# Designing a nanobody against TadD

The target is TadD, a TPR-containing Flp pilus assembly protein from Flavobacteriaceae.

Target sequence: MKYKILIFLIPFLISCEFSNKKDNISGENYKKVGNNIITSKEDTKYGFKEGSKAHVFNSKGVDLGLKEKYQEAEIVLKKALLEAPNNPIILNNIGLTYYNRGIYNTAIIYFNRSLKFSDSSSIMAATNLGLTYYNQMDYARALEIMDYSLTKQNCDNVEKLTVRLNRIMVNVELEDCDEINKDLKAIEYLRKNNELGDYAAYIDKVDGQITKLCTTSVHRK

Starting nanobody, numbered sequentially along the chain: QVQLQESGGGLVQPGGSLRLSCAASGRTRPGDGMSWFRQAPGKEREFVAVAYRIGGLTFYADSVQGRFTVSRDDAKNTVYLQMNSLKPEDTAVYYCAIGRGTTELSSVRYWGQGTQVTVSA

Folding the sequences together gives this model.
């Protein structure tokens, strides 16, 4: 007997390696929760020269992805990759165009390349790779890469919150309430410190549904 | 039930090298990884290194970065720790661990018995 849980998987929107203390406040920067292809349009702070062909093509590809025009986004992002080979931001964005079309094996290739060329420190590519494994029902690989994502010391607690929520989603499928409760405890710490931000309402909904699942499983035994 | 058997510890001079091995048997939970921890005399057990199956990814404590290399052989269900440029501060009992692939003690489900590494002149 399985509960149907209304939980969205949350693609990682902001890499901790690209976090900047000053410049995340611009109203023209893309920042989203639980959504598709997003990086900052001000890519010079994240490894692009302003006005370069790579920057222009990558920004156009992101805009197309936000409009759900994934095939067009892929074409433009591949032009960006020709201008900046092995750029991990571009590789991740190409991977997302395949991910959002359900072409998971190709998405995995691009996310792995993104992770490789970001010196294995990118939480962005690791998070998206974990979601892709989840959609393939490869829960062992999904959990492993999500745990890797949590080892990143330079990510703040909000950036790690996305990974913890996605890990809860995997453990719901495994009905592993002990692991779910470990992540819920970490989230509760953030709640007590008013650090949930825009996630608060979503987390309240998720928490209520998960409490029902785990309490029901214990009592029925 | 998981059983862990470490080997390769011993006495070595400063600047020397050792290679630890840990073979695992039994069934693990999905997504559990293999890692090394250590406990020096009078200190709390601390994380050393973890090896992930995916992409050859590894993660190290700052104190061993650049000197230690963790690897795994999935066919043998074995994790290795190559320790180079050993210092007296590396003297500890080294434990193999299976659990969540994080750096926290609370994430470990199974511990090995430990193997002594002693670095002294």
């Amino acid at each position: 007997m399985k509960y149907k849980i209304l939980i969205f998987l949350i693609p990682f929107l902001i890499s901790c390696e690209f976090s900047n203390k000053k410049d995340n406040i611009s109203g023209e920067n893309y920042k989203k929760v639980g959504n598709n292809i997003i990086t900052s349009k001000e890519d010079t702070k994240y490894g692009f020269k302003e006005g370069s062909k790579a920057h222009v093509f990558n920004s156009k590809g992101v805009d197309l992805g936000l409009k759900e025009k994934y095939q067009e986004a892929e074409i433009v992002l591949k032009k960006a990759l020709l201008e900046a080979p092995n750029n991990p931001i571009i590789l991740n964005n190409i991977g997302l165009t395949y991910y959002n079309r359900g072409i998971y094996n190709t998405a995995i290739i691009y996310f792995n390349r993104s992770l490789k060329f970001s010196d294995s420190s990118s939480i962005m590519a690791a998070t998206n790779l974990g979601l892709t494994y989840y959609n393939q029902m490869d829960y062992a690989r999904a959990l492993e890469i999500m745990d890797y994502s949590l080892t990143k010391q330079n990510c703040d607690n909000v950036e790690k919150l996305t990974v913890r929520l996605n890990r809860i989603m995997v453990n719901v499928e495994l009905e592993d309430c002990d692991e779910i409760n470990k992540d819920l405890k970490a989230i509760e710490y953030l709640r007590k410190n008013n650090e949930l931000g825009d996630y608060a309402a979503y987390i309240d909904k998720v928490d209520g549904q998960i409490t029902k699942l785990c309490t029901t499983s214990v009592h029925r035994k | 039930q998981v059983q862990l058997q470490e080997s390769g510890g011993g006495l070595v001079q400063p600047g020397g090298s050792l290679r630890l091995s840990c073979a695992a048997s039994g069934r693990t939970r999905p997504g559990d990884g293999m890692s090394w921890f250590r406990q020096a005399p009078g200190k709390e057990r601390e994380f050393v290194a973890v090896a992930y199956r995916i992409g050859g990814l590894t993660f190290y404590a700052d104190s061993v970065q650049g000197r230690f290399t963790v690897s795994r052989d999935d066919a043998k269900n074995t994790v290795y720790l190559q320790m180079n440029s050993l210092k007296p501060e590396d003297t500890a009992v080294y434990y193999c661990a299976i659990g969540r692939g994080t750096t926290e003690l609370s994430s470990v489900r199974y511990w090995g018995q430990g193997t002594q590494v002693t670095v002294s002149a």

All structures and binding effects described here are computed, not measured.

## CDR2 and CDR3 against the target's helices

The first mutant carries Y52R in CDR2, which likely makes the nanobody a looser binder than the starting design. The binder's Y52 rests against target E144 and Y148. An arginine might seem a natural partner for the glutamate, but the mutant has no reliable modelled pose, so its contacts are unknown. One inference is that this site prefers a broad aromatic surface to a flexible, charged chain.

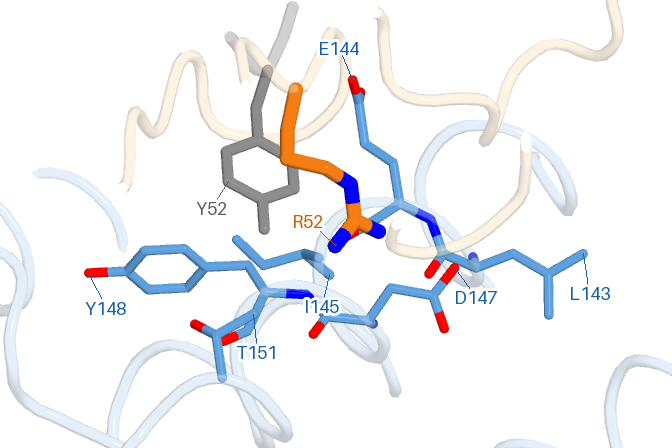
Y52R laid onto the earlier design's pose near target E144, D147 and Y148, with the old side chain in gray, the new one in orange and target residues in blue. These views use one predicted model apiece and draw its polar contacts as dashes; the description keeps to bonds found in a majority of the models.

Where R100H is made in CDR3, predicted affinity slips. The binder's R100 forms salt bridges with target E179 and D183, although it also lies near the target's positive R164 and R167. The histidine mutant cannot be placed with confidence. Being shorter and mostly neutral, histidine probably gives up more attraction than it relieves repulsion.

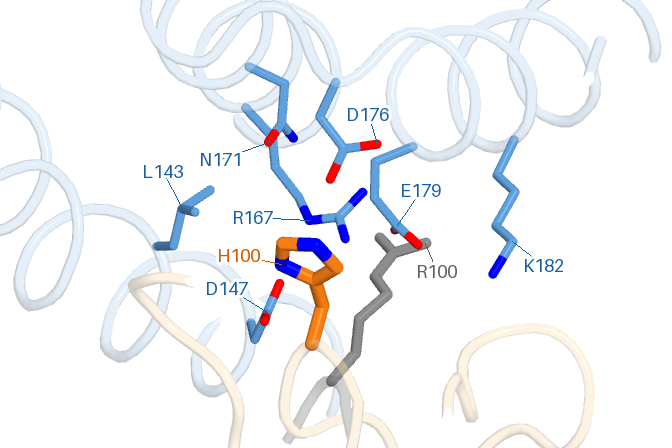
R100H, with target residues including R167, D176 and E179.

Against the running best, still the starting design, the G101H mutant loses on predicted affinity. In CDR3, G101 makes a backbone hydrogen bond to target D147. No trustworthy pose emerges with histidine, but its ring may disturb that approach without offering anything in exchange.

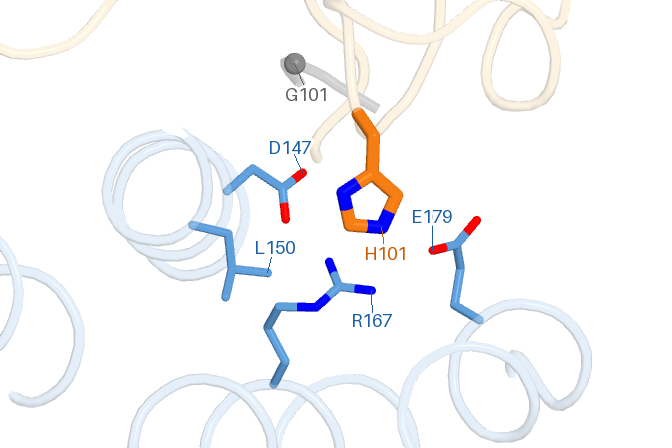
G101H, with target D147, L150, R167 and E179.

T58L in CDR2 likely makes the nanobody a looser binder than the running best. Its T58 only grazes target Y148, and the mutant's placement is uncertain, so the contacts do not explain the loss.

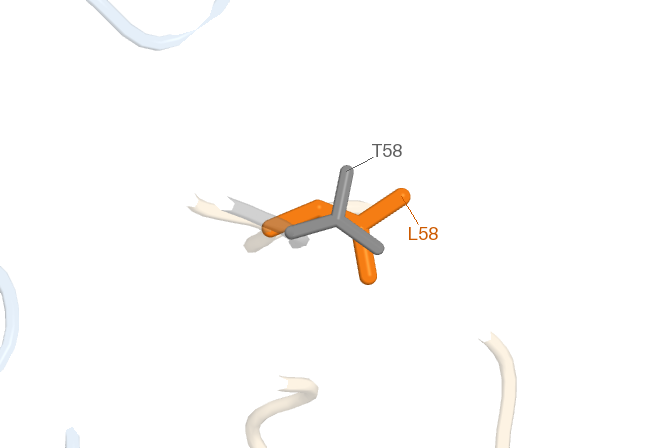
T58L, with no target residue close enough to be drawn.

Where G101R is made in CDR3, predicted affinity climbs steeply. In place of glycine's backbone bond to target D147, R101 forms salt bridges with target E179 and D183 and lies against K182. The target's R164 and R167 are close, but the acidic partners appear to outweigh them. Arginine has the reach and the dependable charge that histidine lacks, which could explain their opposite outcomes here.

The binder's other residues adjust. R100 trades its salt bridge with target E179 for one with D176, hydrogen bonds to N171 and is no longer near R167. Binder R109 also loses its bridge to E179, while binder Y52 gains a hydrogen bond to target D147. G101R is carried forward.

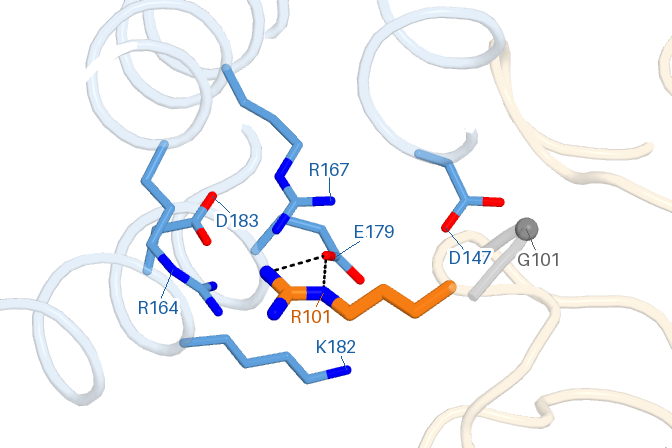
G101R, with target D147, R164, R167, E179, K182 and D183.

## The nonpolar surface beneath CDR2

Against the running best, the mutant combining Y52W and G55L wins on predicted affinity. The binder's W52 keeps tyrosine's contacts with target E144 and Y148 and the hydrogen bond to D147, and its larger ring also presses against D147 and T151. Where binder G55 has no lasting contact, L55 reaches target N112 and L115. Binder I54 adds a backbone hydrogen bond to target E144.

Both substitutions plausibly bury more surface, and this mutant alone cannot divide the credit. Both are carried forward.

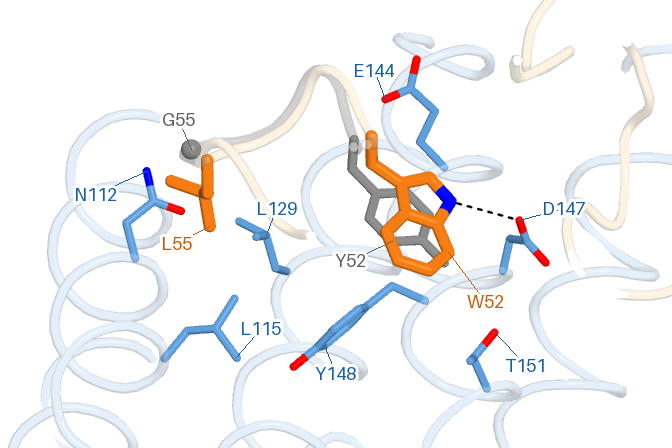
Y52W and G55L, with target residues including N112, L115, E144, D147, Y148 and T151.

L57W likely makes the nanobody a much looser binder than the running best. Its L57 sits against target L115 and Y148, a good setting for a medium-sized hydrophobic side chain. The mutant yields no dependable pose, so crowding by the bulky indole is only an inference. Leucine stays.

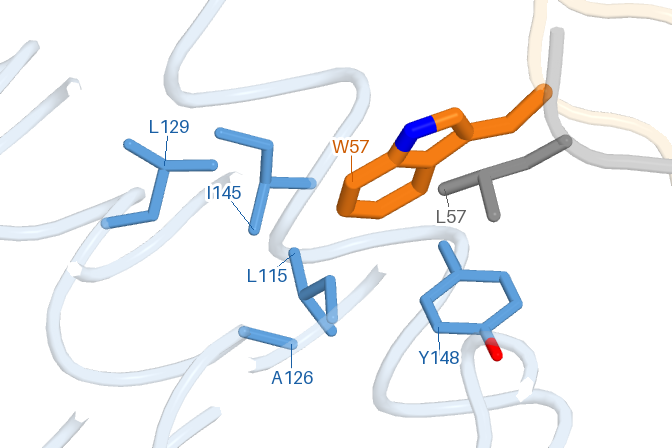
L57W, with target L115, A126, L129, I145 and Y148.

## CDR3 and the acidic patch

Where R101S is made, predicted affinity falls sharply. The binder's S101 hydrogen bonds to target D147 and R167, but arginine's salt bridges to target E179 and D183 are gone, as is its contact with K182. Binder W52 also loses its hydrogen bond to D147. Local hydrogen bonds apparently cannot replace a long, positive side chain reaching the acidic patch, and R101 is retained.

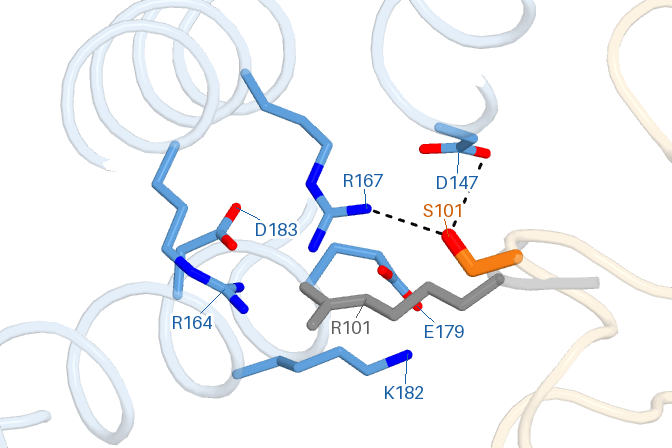
R101S, with target D147, R164, R167, E179, K182 and D183.

Against the running best, the mutant combining R100P and T102L loses heavily on predicted affinity. Beforehand, binder R100 lies along target L143 and E179, hydrogen bonds to N171 and pairs with D176. Binder T102 holds target D147 through both backbone and side chain. Neither replacement keeps a steady contact, and CDR2 shifts too, with W52 losing its bond to D147.

Proline removes a charge and restricts the backbone, while leucine removes a hydroxyl. Either could be responsible, and neither is kept.

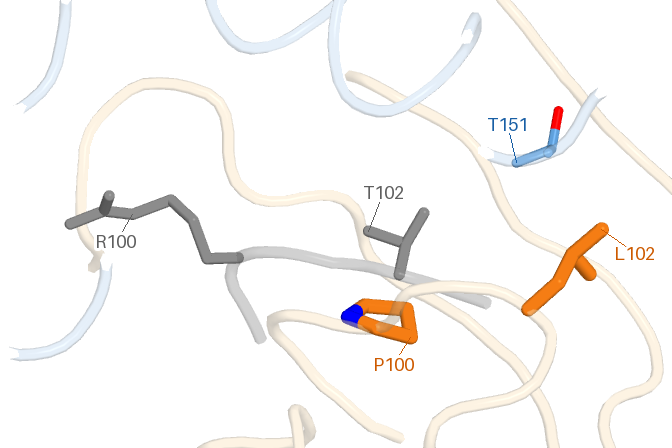
R100P and T102L near target T151, with the old binder laid onto the new pose.

## Around target E144 and D147

I54V in CDR2 likely makes the nanobody a tighter binder than the running best. Valine preserves isoleucine's contacts with target R141, E144 and I145, including the backbone hydrogen bond to E144, and also meets Y133. Binder L55 now reaches target L129, although binder R53 no longer packs against E144. Trimming a carbon while keeping the branched shape may let the loop settle more snugly. I54V joins the running best.

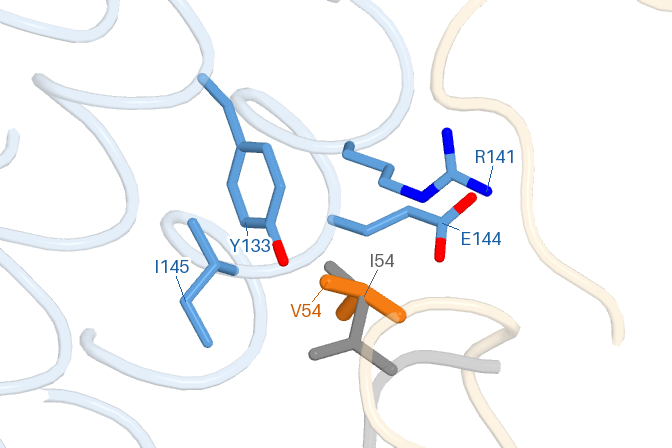
I54V, with target Y133, R141, E144 and I145.

Where G33S in CDR1 and W52Y in CDR2 are made together, predicted affinity slips. Binder position 33 has no stable target contact as either residue. Y52 still meets target E144 and Y148 but lacks tryptophan's contacts with D147 and T151. Binder T102 loses its hydrogen bonds to D147, while the backbone of binder R101 gains one. This mutant does not show which substitution causes the loss, and both are dropped.

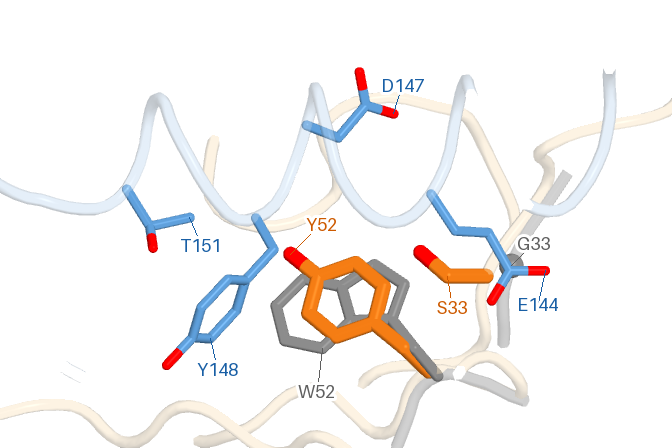
G33S and W52Y, with target E144, D147, Y148 and T151.

Against the running best, the T103R mutant loses by a wide margin on predicted affinity. This CDR3 position is peripheral: threonine just brushes target T151, and arginine just brushes Q153. The larger changes lie elsewhere. Binder W52 loses its hydrogen bond to target D147 and its contact with T151, and binder V54 leaves target I145. Binder R100 gains salt bridges to target D147 and E179 but approaches the like-charged R167.

The substitution seems to rearrange the interface at a cost the new salt bridges do not repay. Threonine stays.

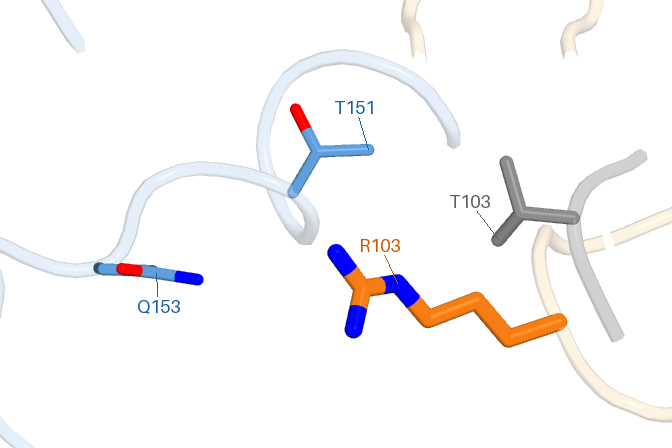
T103R, with target T151 and Q153.

W52Y on its own likely makes the binder neither tighter nor looser than the running best. Tyrosine gives up target T151 but still lies against E144, D147 and Y148 and hydrogen bonds to D147. Either aromatic residue seems to serve, and the running best keeps W52.

This result helps interpret the paired substitutions. It points to G33S as the liability when combined with W52Y, perhaps because the binder needs glycine's small size or flexibility there. It also suggests that G55L supplies much of the gain seen alongside Y52W, although that comparison has a different residue at binder position 54.

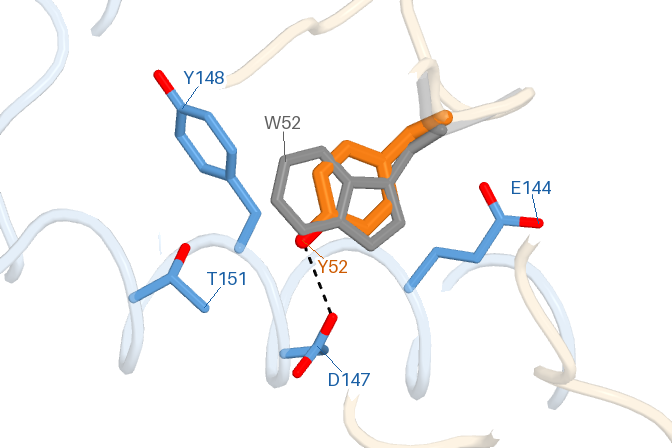
W52Y, with target E144, D147, Y148 and T151.

Where T102P is made in CDR3, predicted affinity drops steeply. Threonine's backbone and side-chain hydrogen bonds to target D147 vanish, and proline finds no steady partner. In CDR2, W52 loses its bond to D147 and V54 leaves target Y133 and I145, while L55 moves onto target Y133 and R141. Proline has neither a hydroxyl nor a backbone NH, so lost hydrogen bonding and a stiffer loop are both plausible causes. T102 is retained.

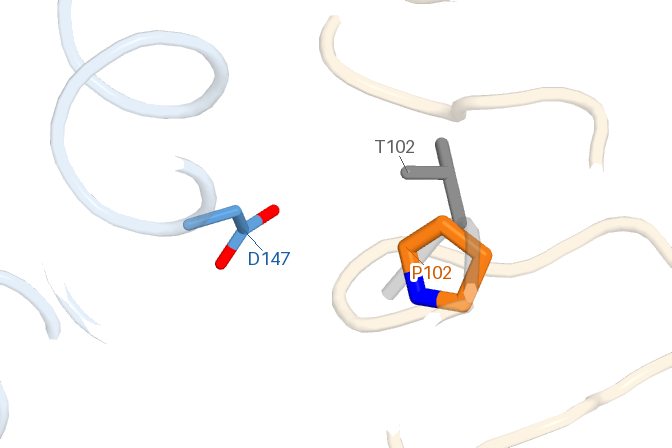
T102P, with target D147.

## CDR3 beside target K182

Against the running best, the S107Q mutant loses heavily on predicted affinity. The binder's S107 makes only glancing contact with target K182, and the mutant cannot be positioned reliably. The contacts leave so large a loss unexplained, and serine stays.

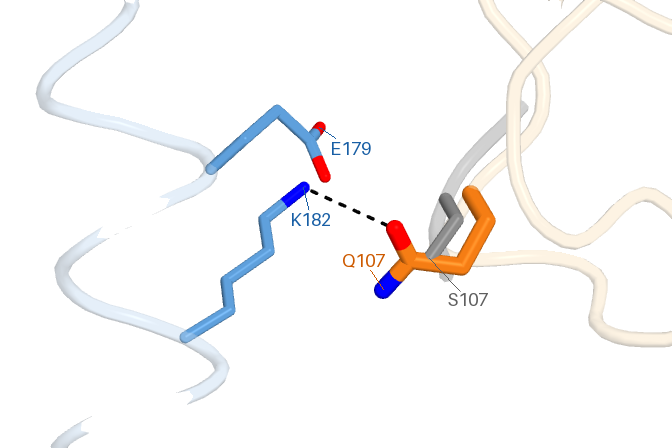
S107Q, with target E179 and K182.

## The interface as a whole

The best design overall carries Y52W, I54V, G55L and G101R. It is predicted to bind far better than the starting nanobody, and its interface is modelled with confidence.

Final sequence: QVQLQESGGGLVQPGGSLRLSCAASGRTRPGDGMSWFRQAPGKEREFVAVAWRVLGLTFYADSVQGRFTVSRDDAKNTVYLQMNSLKPEDTAVYYCAIGRRTTELSSVRYWGQGTQVTVSA

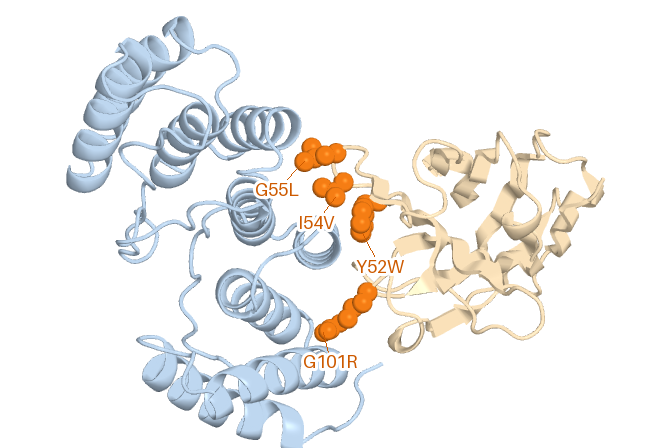
The whole final complex, with the target in pale blue, the binder in pale orange and the side chains that differ from the start as orange spheres.

In CDR3, the predictions favor long, positive side chains facing the target's acidic patch. Binder R101, the source of the largest predicted gain, pairs with target E179 and D183, while binder R100 engages target N171 and D176. Next to them, a threonine at 102 supplies hydrogen bonds to target D147.

In CDR2, they favor fitted nonpolar packing. That means tryptophan or tyrosine at 52 against target E144, D147 and Y148, and a compact valine at 54 against target Y133 and I145. Leucine suits 55, beside target N112 and L129, and 57, beside target L115 and Y148. Binder R29, P30, R53 and F59 also make contact, but their preferences are untested.

The predictions argue against shortening the binder's arginines at 100 and 101, or placing arginine at 52, tryptophan at 57 or proline at 102. They also favor leaving binder G33, T58, T103 and S107 alone: these residues make little or no contact with the target, yet the larger replacements tried all come with weaker predicted binding.